Changes to a minibinder against an HK97-gp10 tail component

The target was the bacteriophage HK97-gp10 tail component from [Clostridium] aminophilum, possibly a single domain of it.

Target sequence: MIALKIEDLKEFTKQLFTGETFDRFLVKEAAFSTFCSFAIDGELKRGFLEEDPDSSANSAAASADNISPVSSAGITSSVSADRFAAWKLLRPHCFQIIKGKQLPESFSVVLKLPAAGTEKFVRGAAPNLAEGTVSGLYLNIRYAEKALTCVTAVSYGQFTLDKSVEREWDESIRKFLKTAGIAAMEG

Starting binder sequence: NLELLRFMLIVLRRQMRHYMRQMERAREAARNGDPSGRKRFMSILKQFMLAYEEYQEIFEKYQKARQ

All structures and effects on binding described here were predicted by computation, and none was measured in a laboratory.

The first mutant was Gln22Arg + Gln47Ser. In the binder's first helix, Gln22 only grazed target Tyr156. In its second, Gln47 lay against target Tyr156 and Phe159 and hydrogen-bonded to the Thr160 backbone. Once both changes were in the sequence, predicted affinity was lower, and the starting design remained the parent sequence. Arg22 bonded to the target's Tyr156 backbone, but Ser47 hardly reached that region. Serine was probably too short to replace glutamine, although neither change was tested alone.

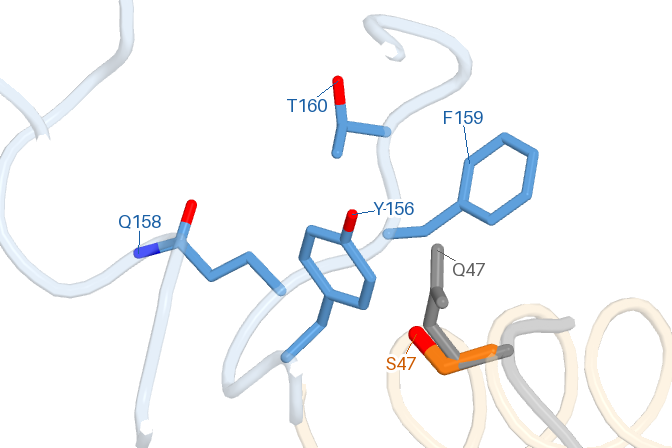
Gln47Ser beside target Tyr156, Gln158, Phe159 and Thr160, with the old side chain gray, the new one orange and target residues blue. Each close-up shows one of several predicted models, with close polar atoms joined by dashes; only those that persist from model to model count as bonds in the text.

Phe7Leu replaced a first-helix ring that rested on the target's strands at Asn140, Ile141, Arg142, Thr149, Cys150 and Val151. The change favored predicted binding, and this mutant became the parent sequence. Leu7 kept all those partners except Ile141, while binder Glu3 settled against target Glu145 and Ala147, and binder Ile10 against target Arg142. A smaller hydrophobic side chain may have let the helix sit more snugly.

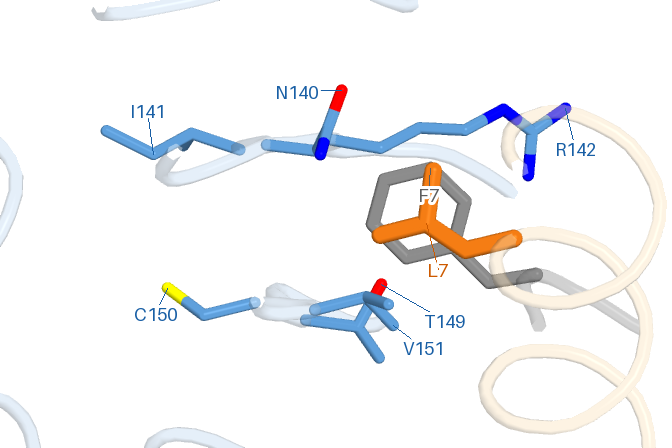
Phe7Leu among target Asn140, Ile141, Arg142, Thr149, Cys150 and Val151.

Leu7Ser + Tyr19Trp altered that leucine on the strands and a first-helix tyrosine that hydrogen-bonded to the backbone of target Tyr156. The predicted effect on binding was a decrease, and the pair was dropped. Ser7 formed hydrogen bonds with target Arg142 and Thr149 but retained packing only with Thr149. Trp19 leaned on target Tyr156 without the backbone bond. The new polar contacts apparently could not offset the lost packing, the lost bond, or both.

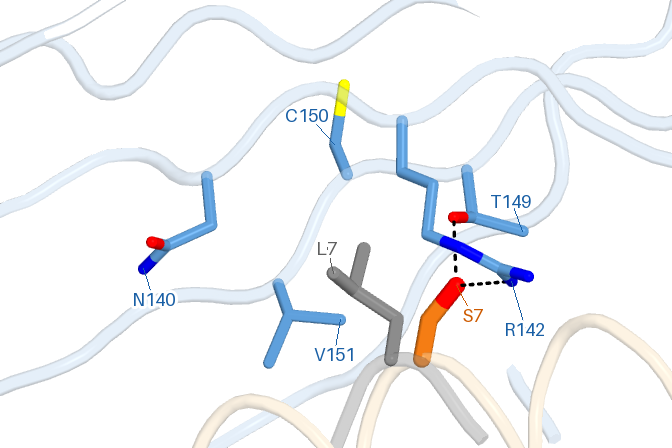
Leu7Ser with target Asn140, Arg142, Thr149, Cys150 and Val151.

Arg25Glu reversed a first-helix charge that had no lasting contact with the target. For this mutant, predicted affinity stayed about level with the parent sequence, which was retained. Glu25 found no steady partner either, so the position probably lay too far from the target for its charge to matter.

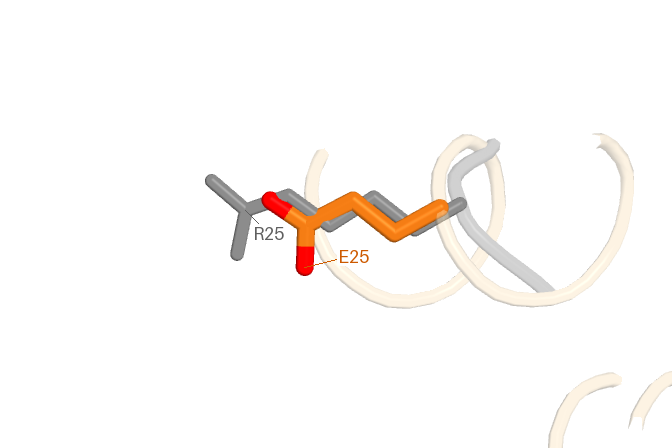
Arg25Glu, with no target residue near enough to be drawn.

Arg14His changed a first-helix residue that formed a salt bridge with target Glu29 and a hydrogen bond with target Asn140. When it was introduced, modelled binding weakened greatly, so arginine stayed. His14 made no stable contact, binder Leu7 lost touch with target Asn140, and binder Glu3 lost a salt bridge to target Arg142. Histidine, shorter and mostly uncharged, likely could not reach the partners that helped hold this helix in place.

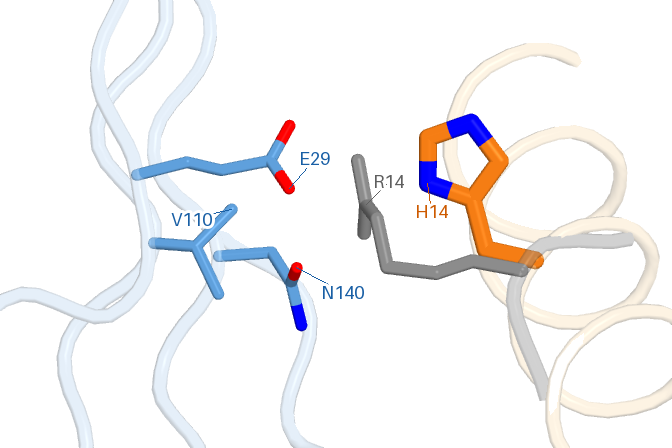
Arg14His with target Glu29, Val110 and Asn140.

Val11Ala + Leu50Phe involved both helices. Binder Val11 sat against target Met1, Asn140 and Val151, and binder Leu50 against target Phe159. Compared with the parent sequence, the mutant showed a large loss of predicted affinity and was discarded. It could not be placed reliably on the target, leaving its contacts unknown. Alanine may have left a cavity, or phenylalanine may have crowded the target's loop.

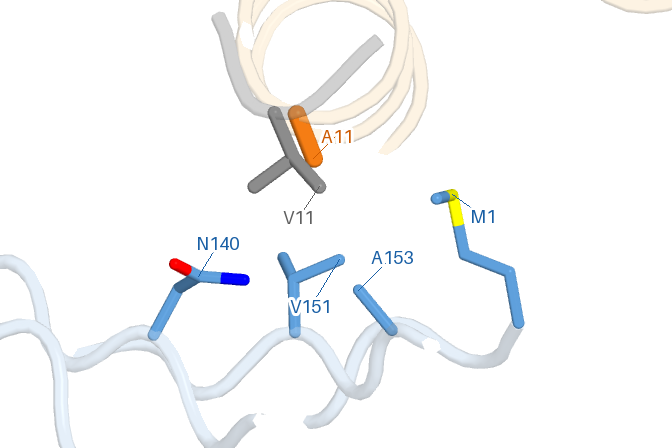
Val11Ala with target Met1, Asn140, Val151 and Ala153.

Leu7Trp enlarged the binder residue lying on target Asn140, Arg142, Thr149, Cys150 and Val151. With tryptophan in the sequence, predicted affinity was far lower, and leucine was kept. Trp7 no longer touched target Thr149 or Cys150, and binder Glu3 lost its contacts with target Arg142, Glu145 and Ala147. Together with leucine's advantage over phenylalanine, this suggested a site with limited room for aromatic rings.

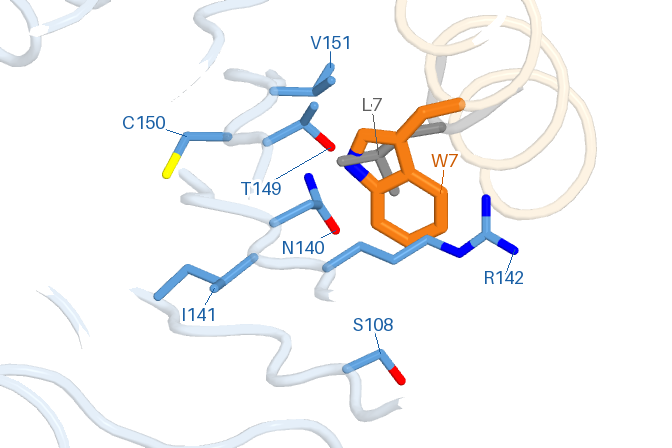
Leu7Trp among target residues including Asn140, Arg142, Thr149, Cys150 and Val151.

Leu12Lys put a charge where the binder's first helix rested against target Met1. It strongly disfavored predicted binding and was not kept. No dependable bound arrangement emerged, so contacts could not explain the result. A plausible cause was the cost of partly burying a charged amine beside methionine.

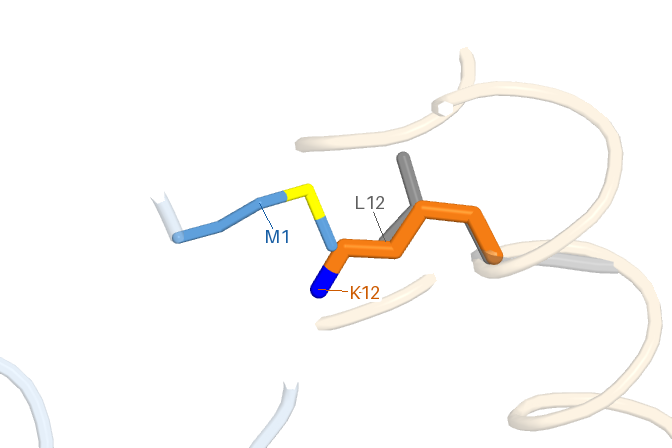
Leu12Lys, overlaid on the parent's pose, with target Met1.

Leu50Ile moved the branch point of a second-helix side chain touching target Phe159. The computed effect on binding was essentially none, and the parent sequence stood. Ile50 met the same ring, suggesting that either aliphatic shape could supply this contact.

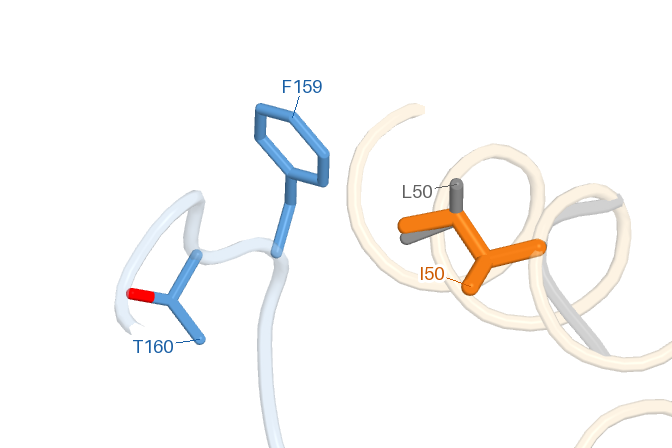
Leu50Ile with target Phe159 and Thr160.

Asn1Asp added a negative charge at the binder's N-terminus, where asparagine just brushed target Lys5. For this mutant, predicted affinity remained roughly level, and the change was not adopted. Asp1 formed no persistent contact despite the nearby positive charge, perhaps because the chain end was too mobile.

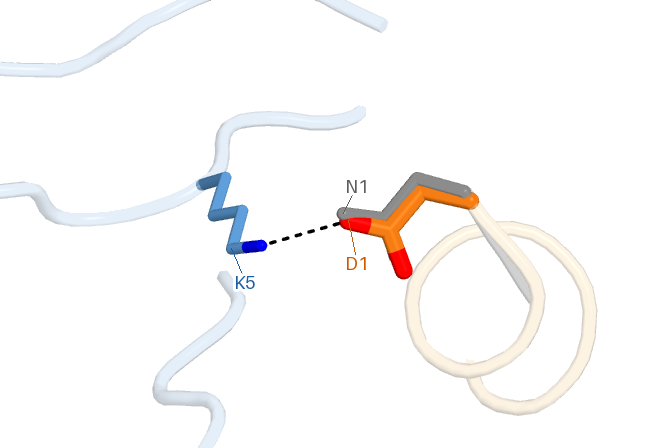
Asn1Asp with target Lys5.

Arg6Ile + Glu54Phe replaced residues that each lay near a like charge: first-helix Arg6 near target Arg142, and second-helix Glu54 near target Glu166. When the pair was introduced, predicted binding weakened sharply, and both were rejected. The binder's position became too uncertain to assign contacts. Any relief of repulsion was apparently outweighed, possibly because one or both positions suited a polar side chain.

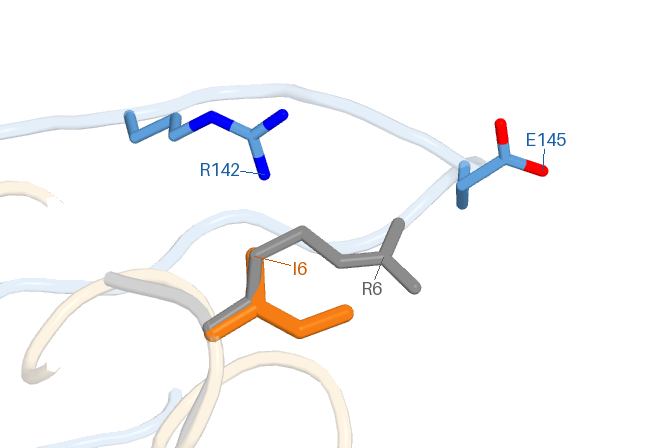
Arg6Ile, overlaid on the parent's pose, with target Arg142 and Glu145.

Glu54Asp shortened the binder's acidic side chain near target Glu166. Compared with the parent sequence, this mutant showed about the same predicted affinity and was not carried forward. Asp54 had no regular target contact, and binder Glu3 lost its salt bridge with target Arg142. Either both interactions mattered little or their effects cancelled.

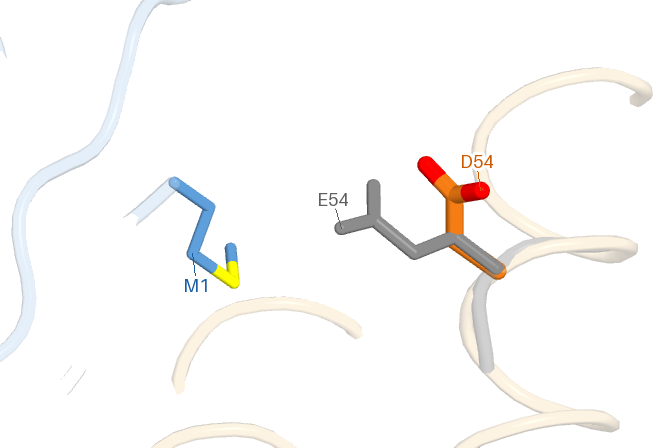
Glu54Asp with target Met1.

Gln15Asn + Ile44Met changed a first-helix residue hydrogen-bonded to the backbone of target Val154 and a second-helix residue that skimmed target Gly157. Once both were in place, predicted affinity was higher, and this mutant became the parent sequence. Asn15 preserved the backbone bond, while Met44 lay along target Gly157 and Gln158. Binder Tyr19 gained packing against target Tyr156, although binder Val11 lost contact with target Met1. Methionine's flexible reach may have fitted the loop better, or the shorter amide may have drawn the first helix closer; their contributions were not separated.

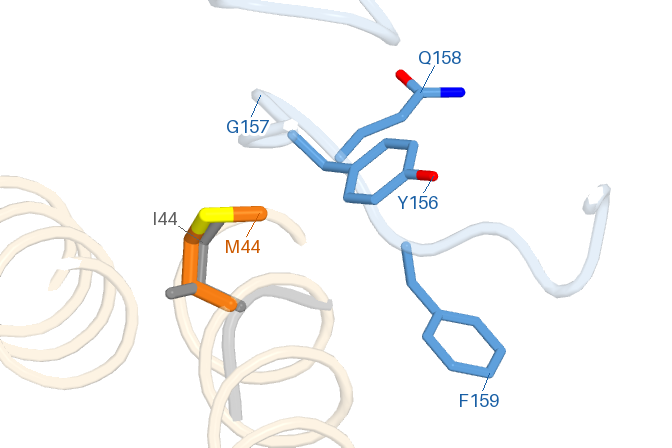
Ile44Met with target Tyr156, Gly157, Gln158 and Phe159.

In Ile10Val + Gln47Tyr, the original first-helix isoleucine touched target Arg142, while the glutamine contacted target Tyr156, Phe159 and the Thr160 backbone. The pair strongly disfavored modelled binding and was set aside. Val10 lost its contact, whereas Tyr47 reproduced glutamine's. Binder Asn15 and Ser43 lost their backbone bonds to target Val154 and Phe159, respectively, and binder Leu50 left Phe159. The bulkier tyrosine may have displaced its neighbors, though the smaller valine could also have contributed.

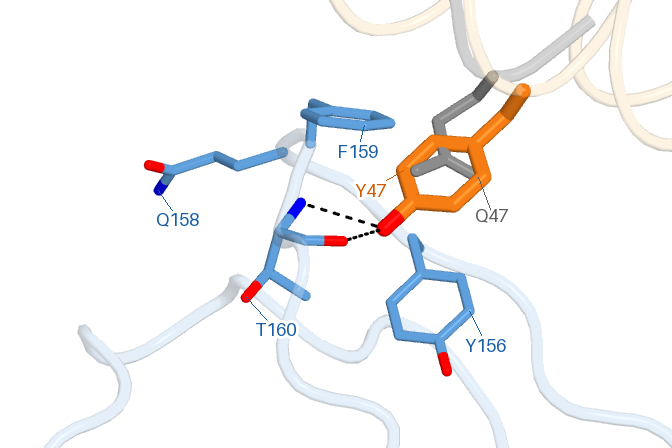
Gln47Tyr with target Tyr156, Gln158, Phe159 and Thr160.

Asn15Asp + Lys46Tyr altered the binder amide bonded to target Val154 and a second-helix lysine lying against target Phe159. The predicted effect on binding was a large decrease, leaving the parent sequence in place. No trustworthy complex was available to show why. Aspartate cannot donate a side-chain hydrogen bond as asparagine can, and tyrosine might have crowded the loop, so either could have been responsible.

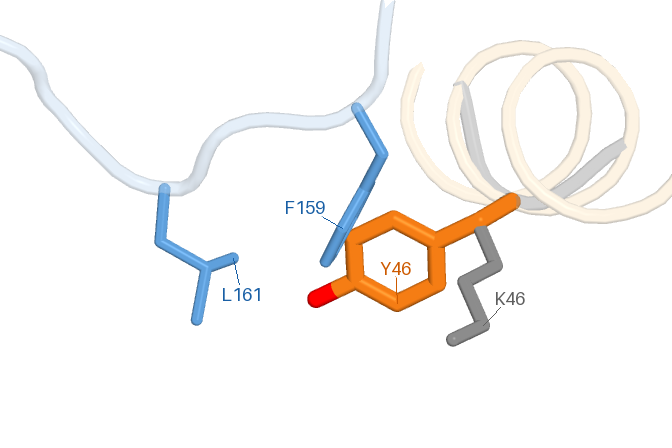
Lys46Tyr, overlaid on the parent's pose, with target Phe159 and Leu161.

Arg14Pro + Ser43Thr replaced the first-helix arginine hydrogen-bonded to target Asn140 and the second-helix serine bonded to the target's Phe159 backbone. For this mutant, predicted affinity fell steeply, and neither change was kept. Its placement on the target was unresolved. Proline probably disrupted the helix as well as removing arginine's contact, but threonine's share remained unknown.

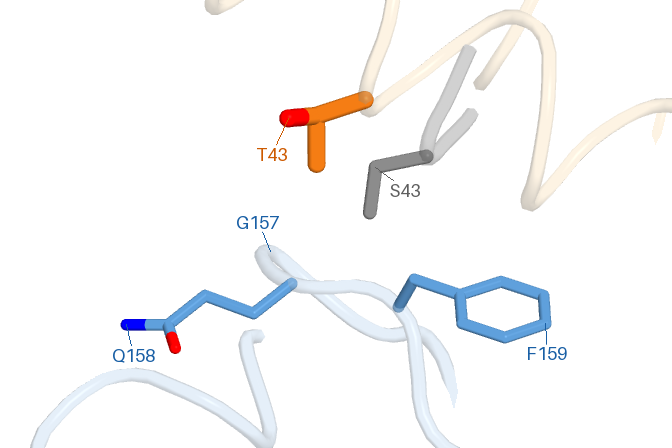
Ser43Thr with target Gly157, Gln158 and Phe159.

Tyr19Phe removed the hydroxyl from a binder residue that both pressed against target Tyr156 and bonded to its backbone. When it was introduced, predicted binding weakened, so tyrosine stayed. Phe19 made only glancing contact with Tyr156. Binder Asn15 lost its bond to target Val154, and binder Gln47 switched from the target's Thr160 backbone to that of Gln158. The hydroxyl likely helped align this group of hydrogen bonds.

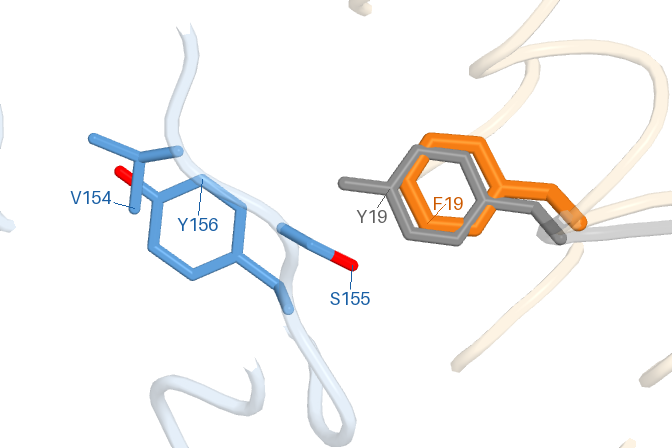
Tyr19Phe with target Val154, Ser155 and Tyr156.

The best design overall carried Phe7Leu + Gln15Asn + Ile44Met. It was predicted to bind far better than the starting design, with a confidently modelled interface.

Final binder sequence: NLELLRLMLIVLRRNMRHYMRQMERAREAARNGDPSGRKRFMSMLKQFMLAYEEYQEIFEKYQKARQ

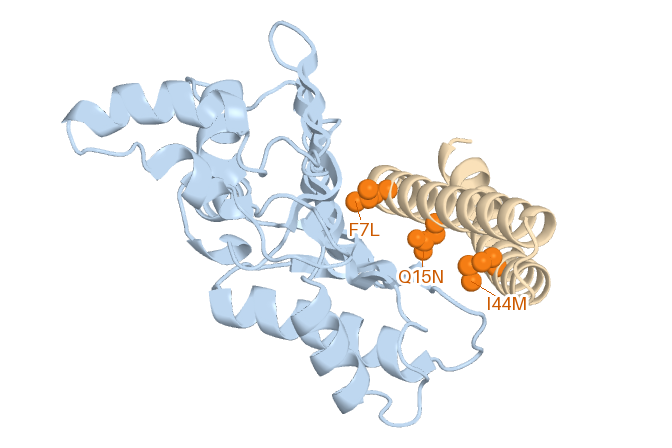
The whole final complex, with the target pale blue, the binder pale orange and side chains differing from the start as orange spheres.

Against the target's strands and N-terminus, the predictions favored a hydrophobic first-helix face made of binder Leu4, Leu7, Met8, Ile10, Val11 and Leu12. Position 7 did best with a medium-sized aliphatic side chain, and position 14 with a long, positive one able to reach target Asn140. Along target Val154 to Thr160, the favored design made backbone hydrogen bonds through the amides of binder Asn15 and Gln47 and the hydroxyls of Tyr19 and Ser43. Binder Met44, Lys46 and Leu50 supplied packing around that loop, with isoleucine about equally acceptable at position 50.

The clearest things to avoid in the binder, according to the predictions, were a bulky ring at position 7, lysine at 12, histidine at 14 and loss of the hydroxyl at 19. Paired changes gave less specific warnings against shrinking positions 10, 11 or 47, or introducing isoleucine at 6, serine at 7, proline at 14, aspartate at 15, or aromatic rings at 46, 47, 50 or 54. Adding an acid at position 1 or 25, or shortening the one at 54, offered no predicted benefit.